# Mutations in a minibinder against a Caldivirga winged helix-turn-helix regulator

The target was a winged helix-turn-helix transcriptional regulator from Caldivirga, or possibly one domain of it: MSILRAVIENNGLTLYRLSRITGLAFSTVFKKTRKLSSRGIIVISKNGKCNSYSATVLGLIICLAKSCLDKEYVAFKLLKVMSASGVGDINELIKVLKAAASLATIRDV

The starting design was an 81-residue minibinder: SLKMVIEIQEEVFKKYKDDEERVYKNIIFGIQGAVILSKLFGAMSKETKKILKDFYKKALLKYVKNKDKYKKEFKEELKKL

Predicted structure:
Amino acid sequence: MSILRAVIENNGLTLYRLSRITGLAFSTVFKKTRKLSSRGIIVISKNGKCNSYSATVLGLIICLAKSCLDKEYVAFKLLKVMSASGVGDINELIKVLKAAASLATIRDV
Amino acid sequence: SLKMVIEIQEEVFKKYKDDEERVYKNIIFGIQGAVILSKLFGAMSKETKKILKDFYKKALLKYVKNKDKYKKEFKEELKKL
């Protein structure tokens, strides 16, 4: 939760910055971010020589479900991301929301 | 911010202004997304809902010329918000 919260609040954080913000050891942040990425909750991108971290739509929905941040703040970010795609399909939205509700019971998010 | 959400959605409507059916589908998708976020997560204040309702009403009028074709469905979906 602390890692996901930090990534949502701060676009494009480095691993170093994540460790400082969360107060977690560098090795802990490295392991947890790779786990979150493998589950599709965050995206790890290369920006030159450094990794940067951002939340996916799934990550935003998990945050909503677990109240990891102010709900309206996260809802606006989610609507912004979904609107930017320019494609509306309610069935895909429902699938993502259902998947996130199932994942919201997962402890290590 | 809500202002940024509205700006992005309006840019999408402008992008597809010559495809009335696509603009209408994007309006409905926006309403349905907002309804789900409100009802499933409690993620929208009364003020936010009011602002979004006004925005989607204006968007229908501005970007959908044949609005009588869509009026019944639009009202039904907006009412859920």

The site on the target was mostly helical. It combined nonpolar residues, including Leu64, Phe76, Leu79, Met82 and Leu97, with polar ones such as Lys71, Glu72, Lys80 and Ser83, and took in a loop from Gly86 to Asp89. All structures and binding effects described here were computed, not measured. Each variant was compared with its parent, the best design up to that point.

## Ile8Thr

Ile8Thr, in the binder's first helix, gave a predicted gain. The starting design had no reliably modelled binding position, whereas this variant settled with Thr8 against target Lys80. A smaller, polar side chain may have suited that charged neighbour better than isoleucine. The variant became the parent.

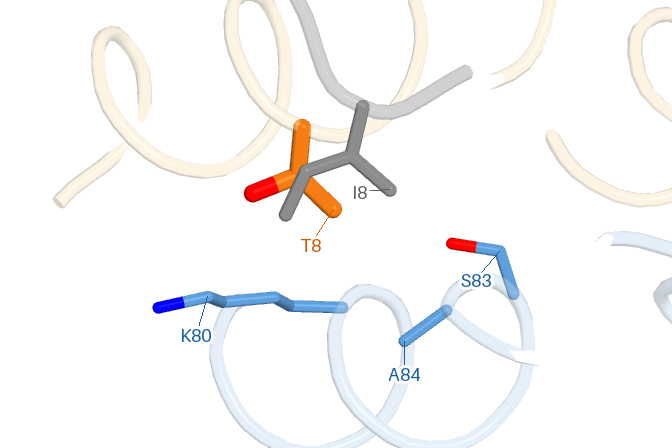
Ile8Thr is shown with the old side chain in gray, the new one in orange, and target Lys80, Ser83 and Ala84 in blue. The close-ups each come from a single predicted structure, whose polar contacts are dashed; the text follows the consensus of the predictions, so the two can differ.

## Thr48Lys

Predicted affinity was lower with Thr48Lys, in the third helix. Threonine had hydrogen-bonded to target Glu72 and rested against Phe76. Lysine touched both and formed a salt bridge with Glu72, but contacts elsewhere disappeared, including the backbone hydrogen bond from binder Phe41 to target Lys71. The charge pair apparently could not repay that disturbance, and Thr48 stayed.

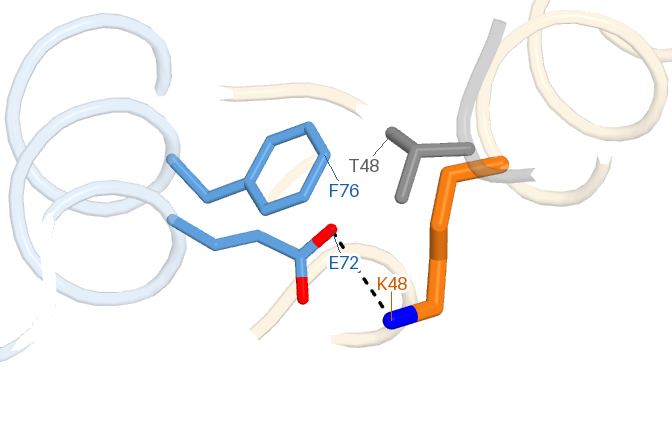
Thr48Lys is shown beside target Glu72 and Phe76.

## Leu37Lys

Leu37Lys, in the second helix, caused a large predicted loss. Leucine had lain against target Ala75, Leu78 and Leu79; with lysine, the binder could no longer be placed reliably. The likely cause was the cost of burying a charge on a nonpolar surface. The mutation was dropped.

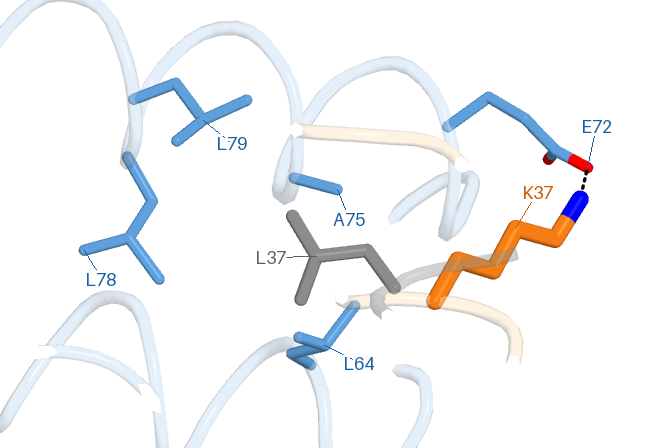
Leu37Lys appears with target Ala75, Leu78 and Leu79.

## Thr8Tyr

Thr8Tyr lowered predicted affinity. Tyrosine kept the contact with target Lys80 and reached Ala84. Other contacts shifted: binder Gln9 met target Ser83, for example, while binder Phe29 and Leu40 parted from target Ile90 and Leu97, respectively. Threonine remained, and its advantage over both isoleucine and tyrosine suggested a preference for a small polar residue.

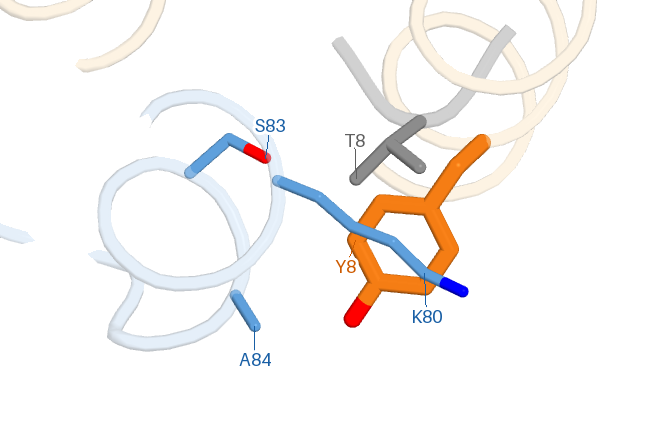
Thr8Tyr is drawn with target Lys80, Ser83 and Ala84.

## Gly30Asn

A predicted gain followed Gly30Asn, in the second helix. Glycine had made no consistent contact, while asparagine grazed target Leu79 and Ser83. Binder Val5, Gln9 and Ile36 gained contacts as Tyr16, Asn26 and Met44 lost some. The benefit may have come from this reseating, or from replacing a flexible glycine within a helix. Asn30 was carried forward.

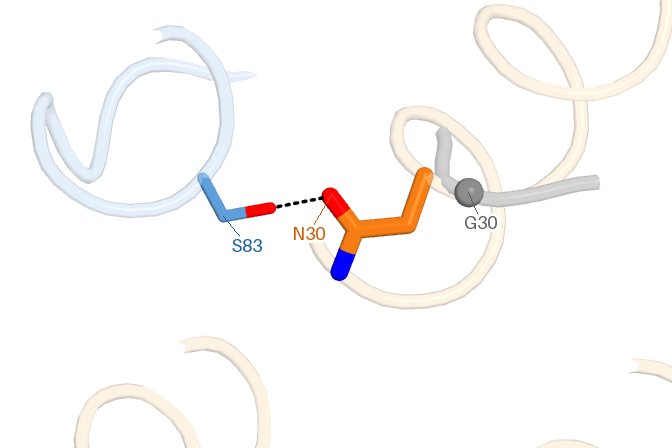
Gly30Asn is shown near target Ser83.

## Asn26Met

Asn26Met, also in the second helix, left predicted affinity about the same. Asparagine had only brushed target Ser83 and Gly86, whereas methionine lay against the target loop at Gly86 and Val87. The closer packing brought no evident benefit, and the parent was retained.

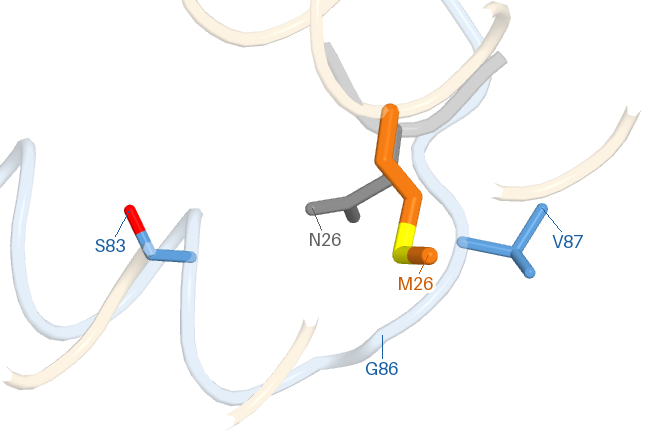
Asn26Met appears beside target Ser83, Gly86 and Val87.

## Phe41Met

Phe41Met produced a predicted loss. From the second helix, phenylalanine had contacted target Leu64, Ala65 and Leu97, with a backbone hydrogen bond to Lys71. Methionine held only Leu64 and Ala65. The broad, rigid ring probably spanned this patch better and helped position the backbone, so Phe41 stayed.

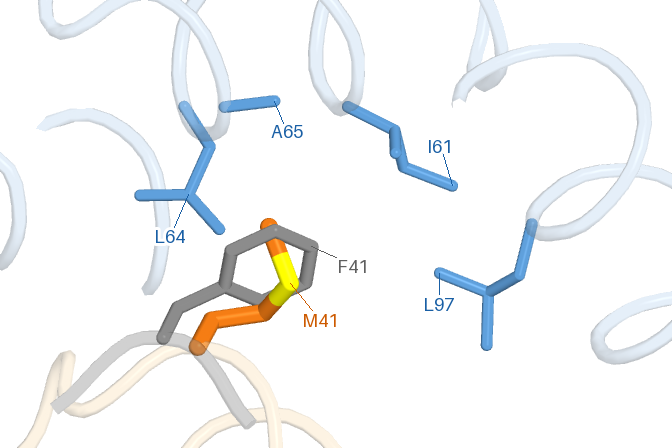
Phe41Met is drawn among target Ile61, Leu64, Ala65 and Leu97.

## Phe29Met

With Phe29Met, in the second helix, predicted affinity fell. The ring had touched target Met82, Gly88, Asp89 and Ile90, while methionine reached just Val87 and Gly88. Losing the nonpolar partners on either side of the loop plausibly explained the result. The parent was unchanged.

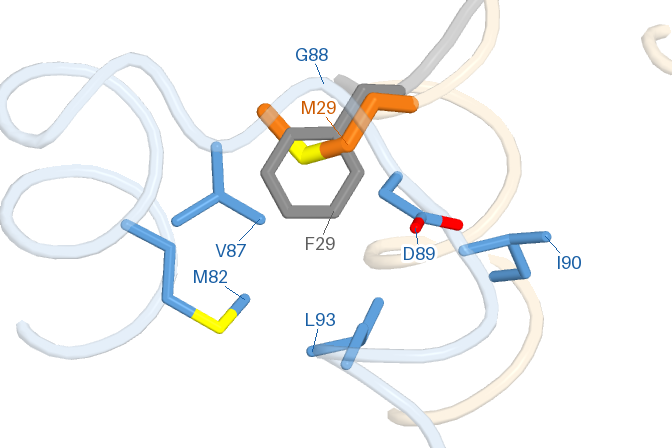
Phe29Met is shown with target Met82, Val87, Gly88, Asp89 and Ile90.

## Asn26His

Asn26His made no appreciable difference to predicted affinity. Histidine rested on target Gly86, replacing asparagine's glancing contacts with Ser83 and Gly86. As asparagine, methionine and histidine fared alike, this position seemed to contribute little. Asn26 was kept.

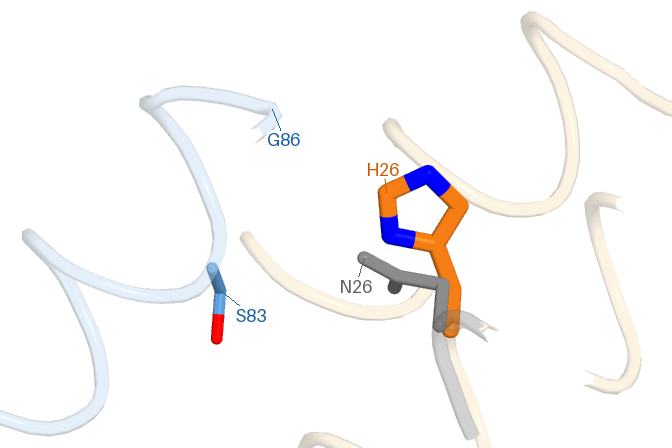
Asn26His appears near target Ser83 and Gly86.

## Leu2Ile

Predicted affinity held steady with Leu2Ile, at the start of the first helix. Both isomers leaned on target Phe76, which appeared indifferent to where the side chain branched. The mutation was not adopted.

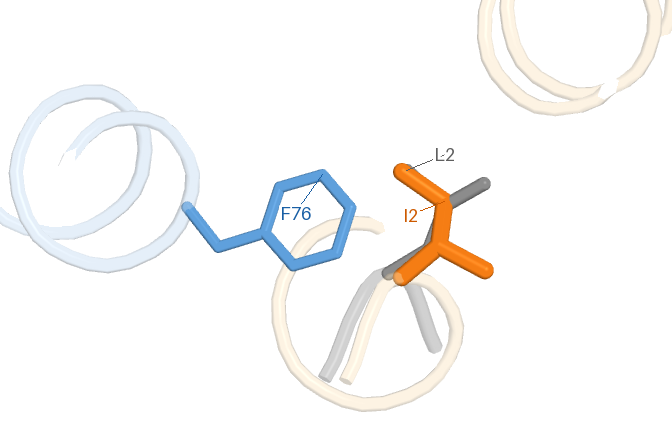
Leu2Ile is drawn beside target Phe76.

## Ala43Arg

Ala43Arg, in the loop after the second helix, made predicted affinity far lower. Alanine had sat against target Lys71, and the arginine variant yielded no dependable binding arrangement. Crowding, repulsion between positive charges, or both could have been responsible. Ala43 remained.

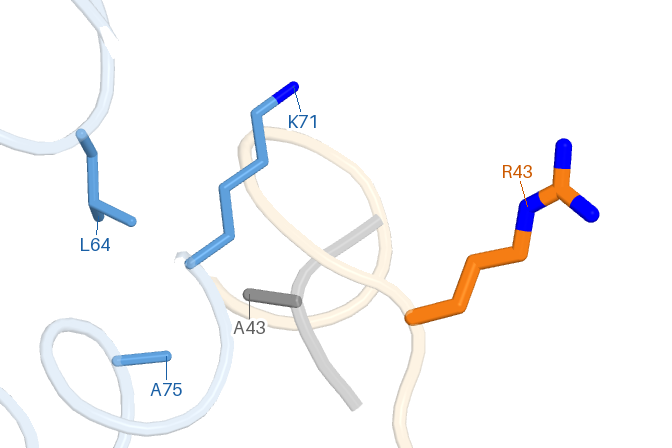
Ala43Arg is shown with target Leu64, Lys71 and Ala75.

## Phe29Trp

Predicted affinity was higher with Phe29Trp. Tryptophan preserved the contacts with target Met82, Gly88 and Asp89, exchanged Ile90 for Leu93, and hydrogen-bonded to the backbone of Met82. Together with the methionine result, this suggested that a broad aromatic surface suited the position, perhaps helped by the indole's hydrogen-bond donor. This variant became the parent.

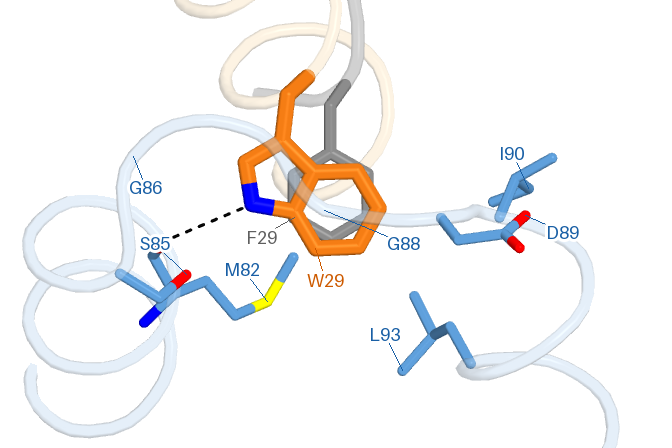
Phe29Trp appears among target Met82, Gly88, Asp89, Ile90 and Leu93.

## Gly33Leu

Gly33Leu, in the second helix, brought a predicted gain. Glycine had scarcely reached target Leu79 and Met82, whereas leucine packed against both, probably filling a hydrophobic gap and perhaps steadying the helix. Binder Thr8 and Val12 also met target Ala84, although binder Val5 left target Lys80. Binder Trp29 gained target Ile90 but lost its hydrogen bond to Met82. Leu33 was carried forward.

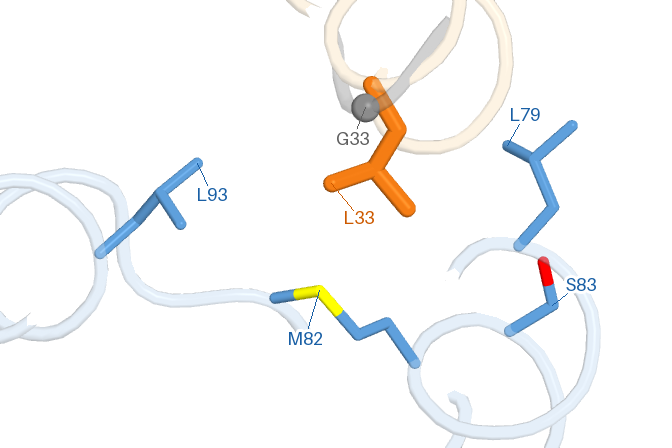
Gly33Leu is drawn with target Leu79, Met82, Ser83 and Leu93.

## Leu40Val

Leu40Val was roughly neutral for predicted affinity. The shorter side chain, late in the second helix, gave up leucine's contact with target Leu97, while binder Trp29 recovered its hydrogen bond to the backbone of target Met82. Either the changes offset each other or neither mattered much. The parent kept Leu40.

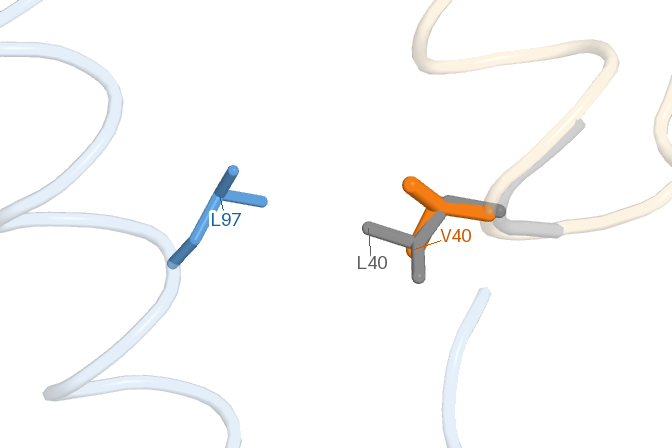
Leu40Val is shown beside target Leu97.

## Val5Trp

A large predicted loss came with Val5Trp, in the first helix. Tryptophan retained valine's contacts with target Phe76 and Leu79, added Lys80, and hydrogen-bonded to Ser83 and the Leu79 backbone. However, binder Thr8 and Val12 lost target Ala84, and binder Gln9 lost target Ser83. The bulky ring may have made its own contacts by displacing the rest of the helix. Val5 stayed.

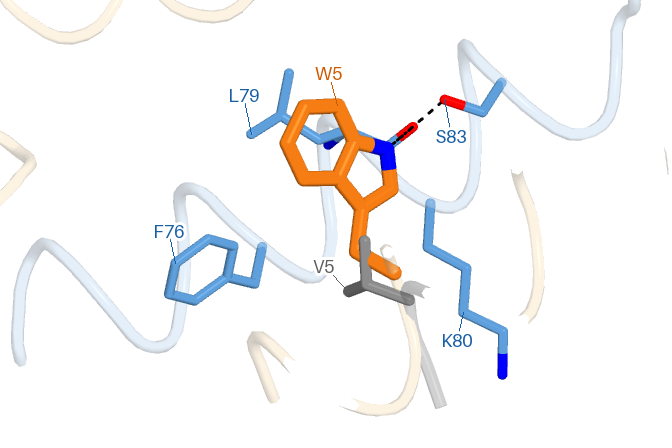
Val5Trp appears with target Phe76, Leu79, Lys80 and Ser83.

## Leu37Ala

Leu37Ala left predicted affinity essentially unchanged. Alanine only skimmed target Ala75 and Leu79, where leucine had packed. Elsewhere, binder Lys25 gained target Val87 and binder Met44 lost target Leu79. Leucine was retained, but its bulk seemed dispensable, supporting the inference that lysine had been penalized for its charge.

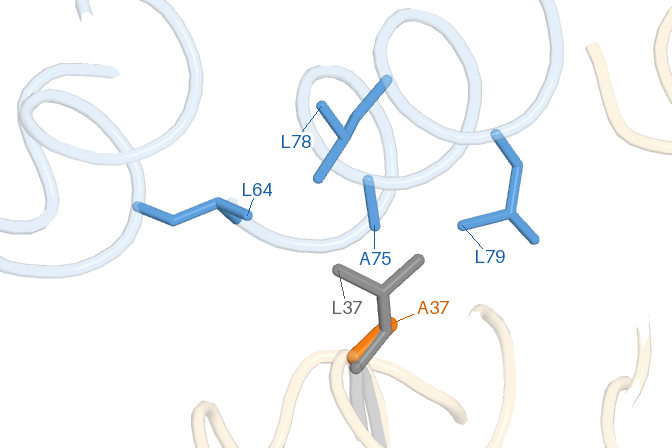
Leu37Ala is drawn near target Leu64, Ala75, Leu78 and Leu79.

## Ile8Thr, Phe29Trp, Gly30Asn and Gly33Leu together

The best design carried these four mutations, with a confidently modelled interface and far higher predicted affinity than the start.

Its sequence was: SLKMVIETQEEVFKKYKDDEERVYKNIIWNIQLAVILSKLFGAMSKETKKILKDFYKKALLKYVKNKDKYKKEFKEELKKL

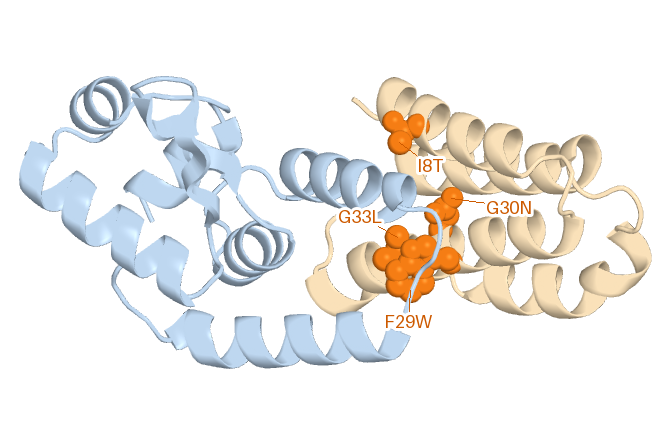
The final complex is shown with the target in pale blue, the binder in pale orange, and the side chains that differ from the start as orange spheres.

## What the target wanted from a binder

The predictions favored a largely nonpolar face on the binder's second helix. Its main elements were a broad aromatic residue at position 29 against target Gly88 to Ile90 and Leu93, leucine at 33 against target Leu79 and Met82, and phenylalanine at 41 across target Leu64, Ala65 and Leu97.

Around that face, they favored compact side chains: valine at binder position 5, threonine at 8 and alanine at 43. Neutral polar residues supplied hydrogen bonds in the final model, with binder Gln9 and Asn30 engaging target Ser83, and binder Ser45 and Thr48 engaging target Glu72. Binder positions 2, 26 and 40 tolerated the replacements tried, and 37 accepted alanine as well as leucine.

By the same predictions, the changes to avoid were long, positively charged side chains at binder positions 37, 43 and 48, large rings at 5 and 8, and methionine in place of the aromatics at 29 and 41. Added bulk was favored where the interface appeared to have room for it, and extra contacts at the mutated residue did not by themselves ensure a predicted gain.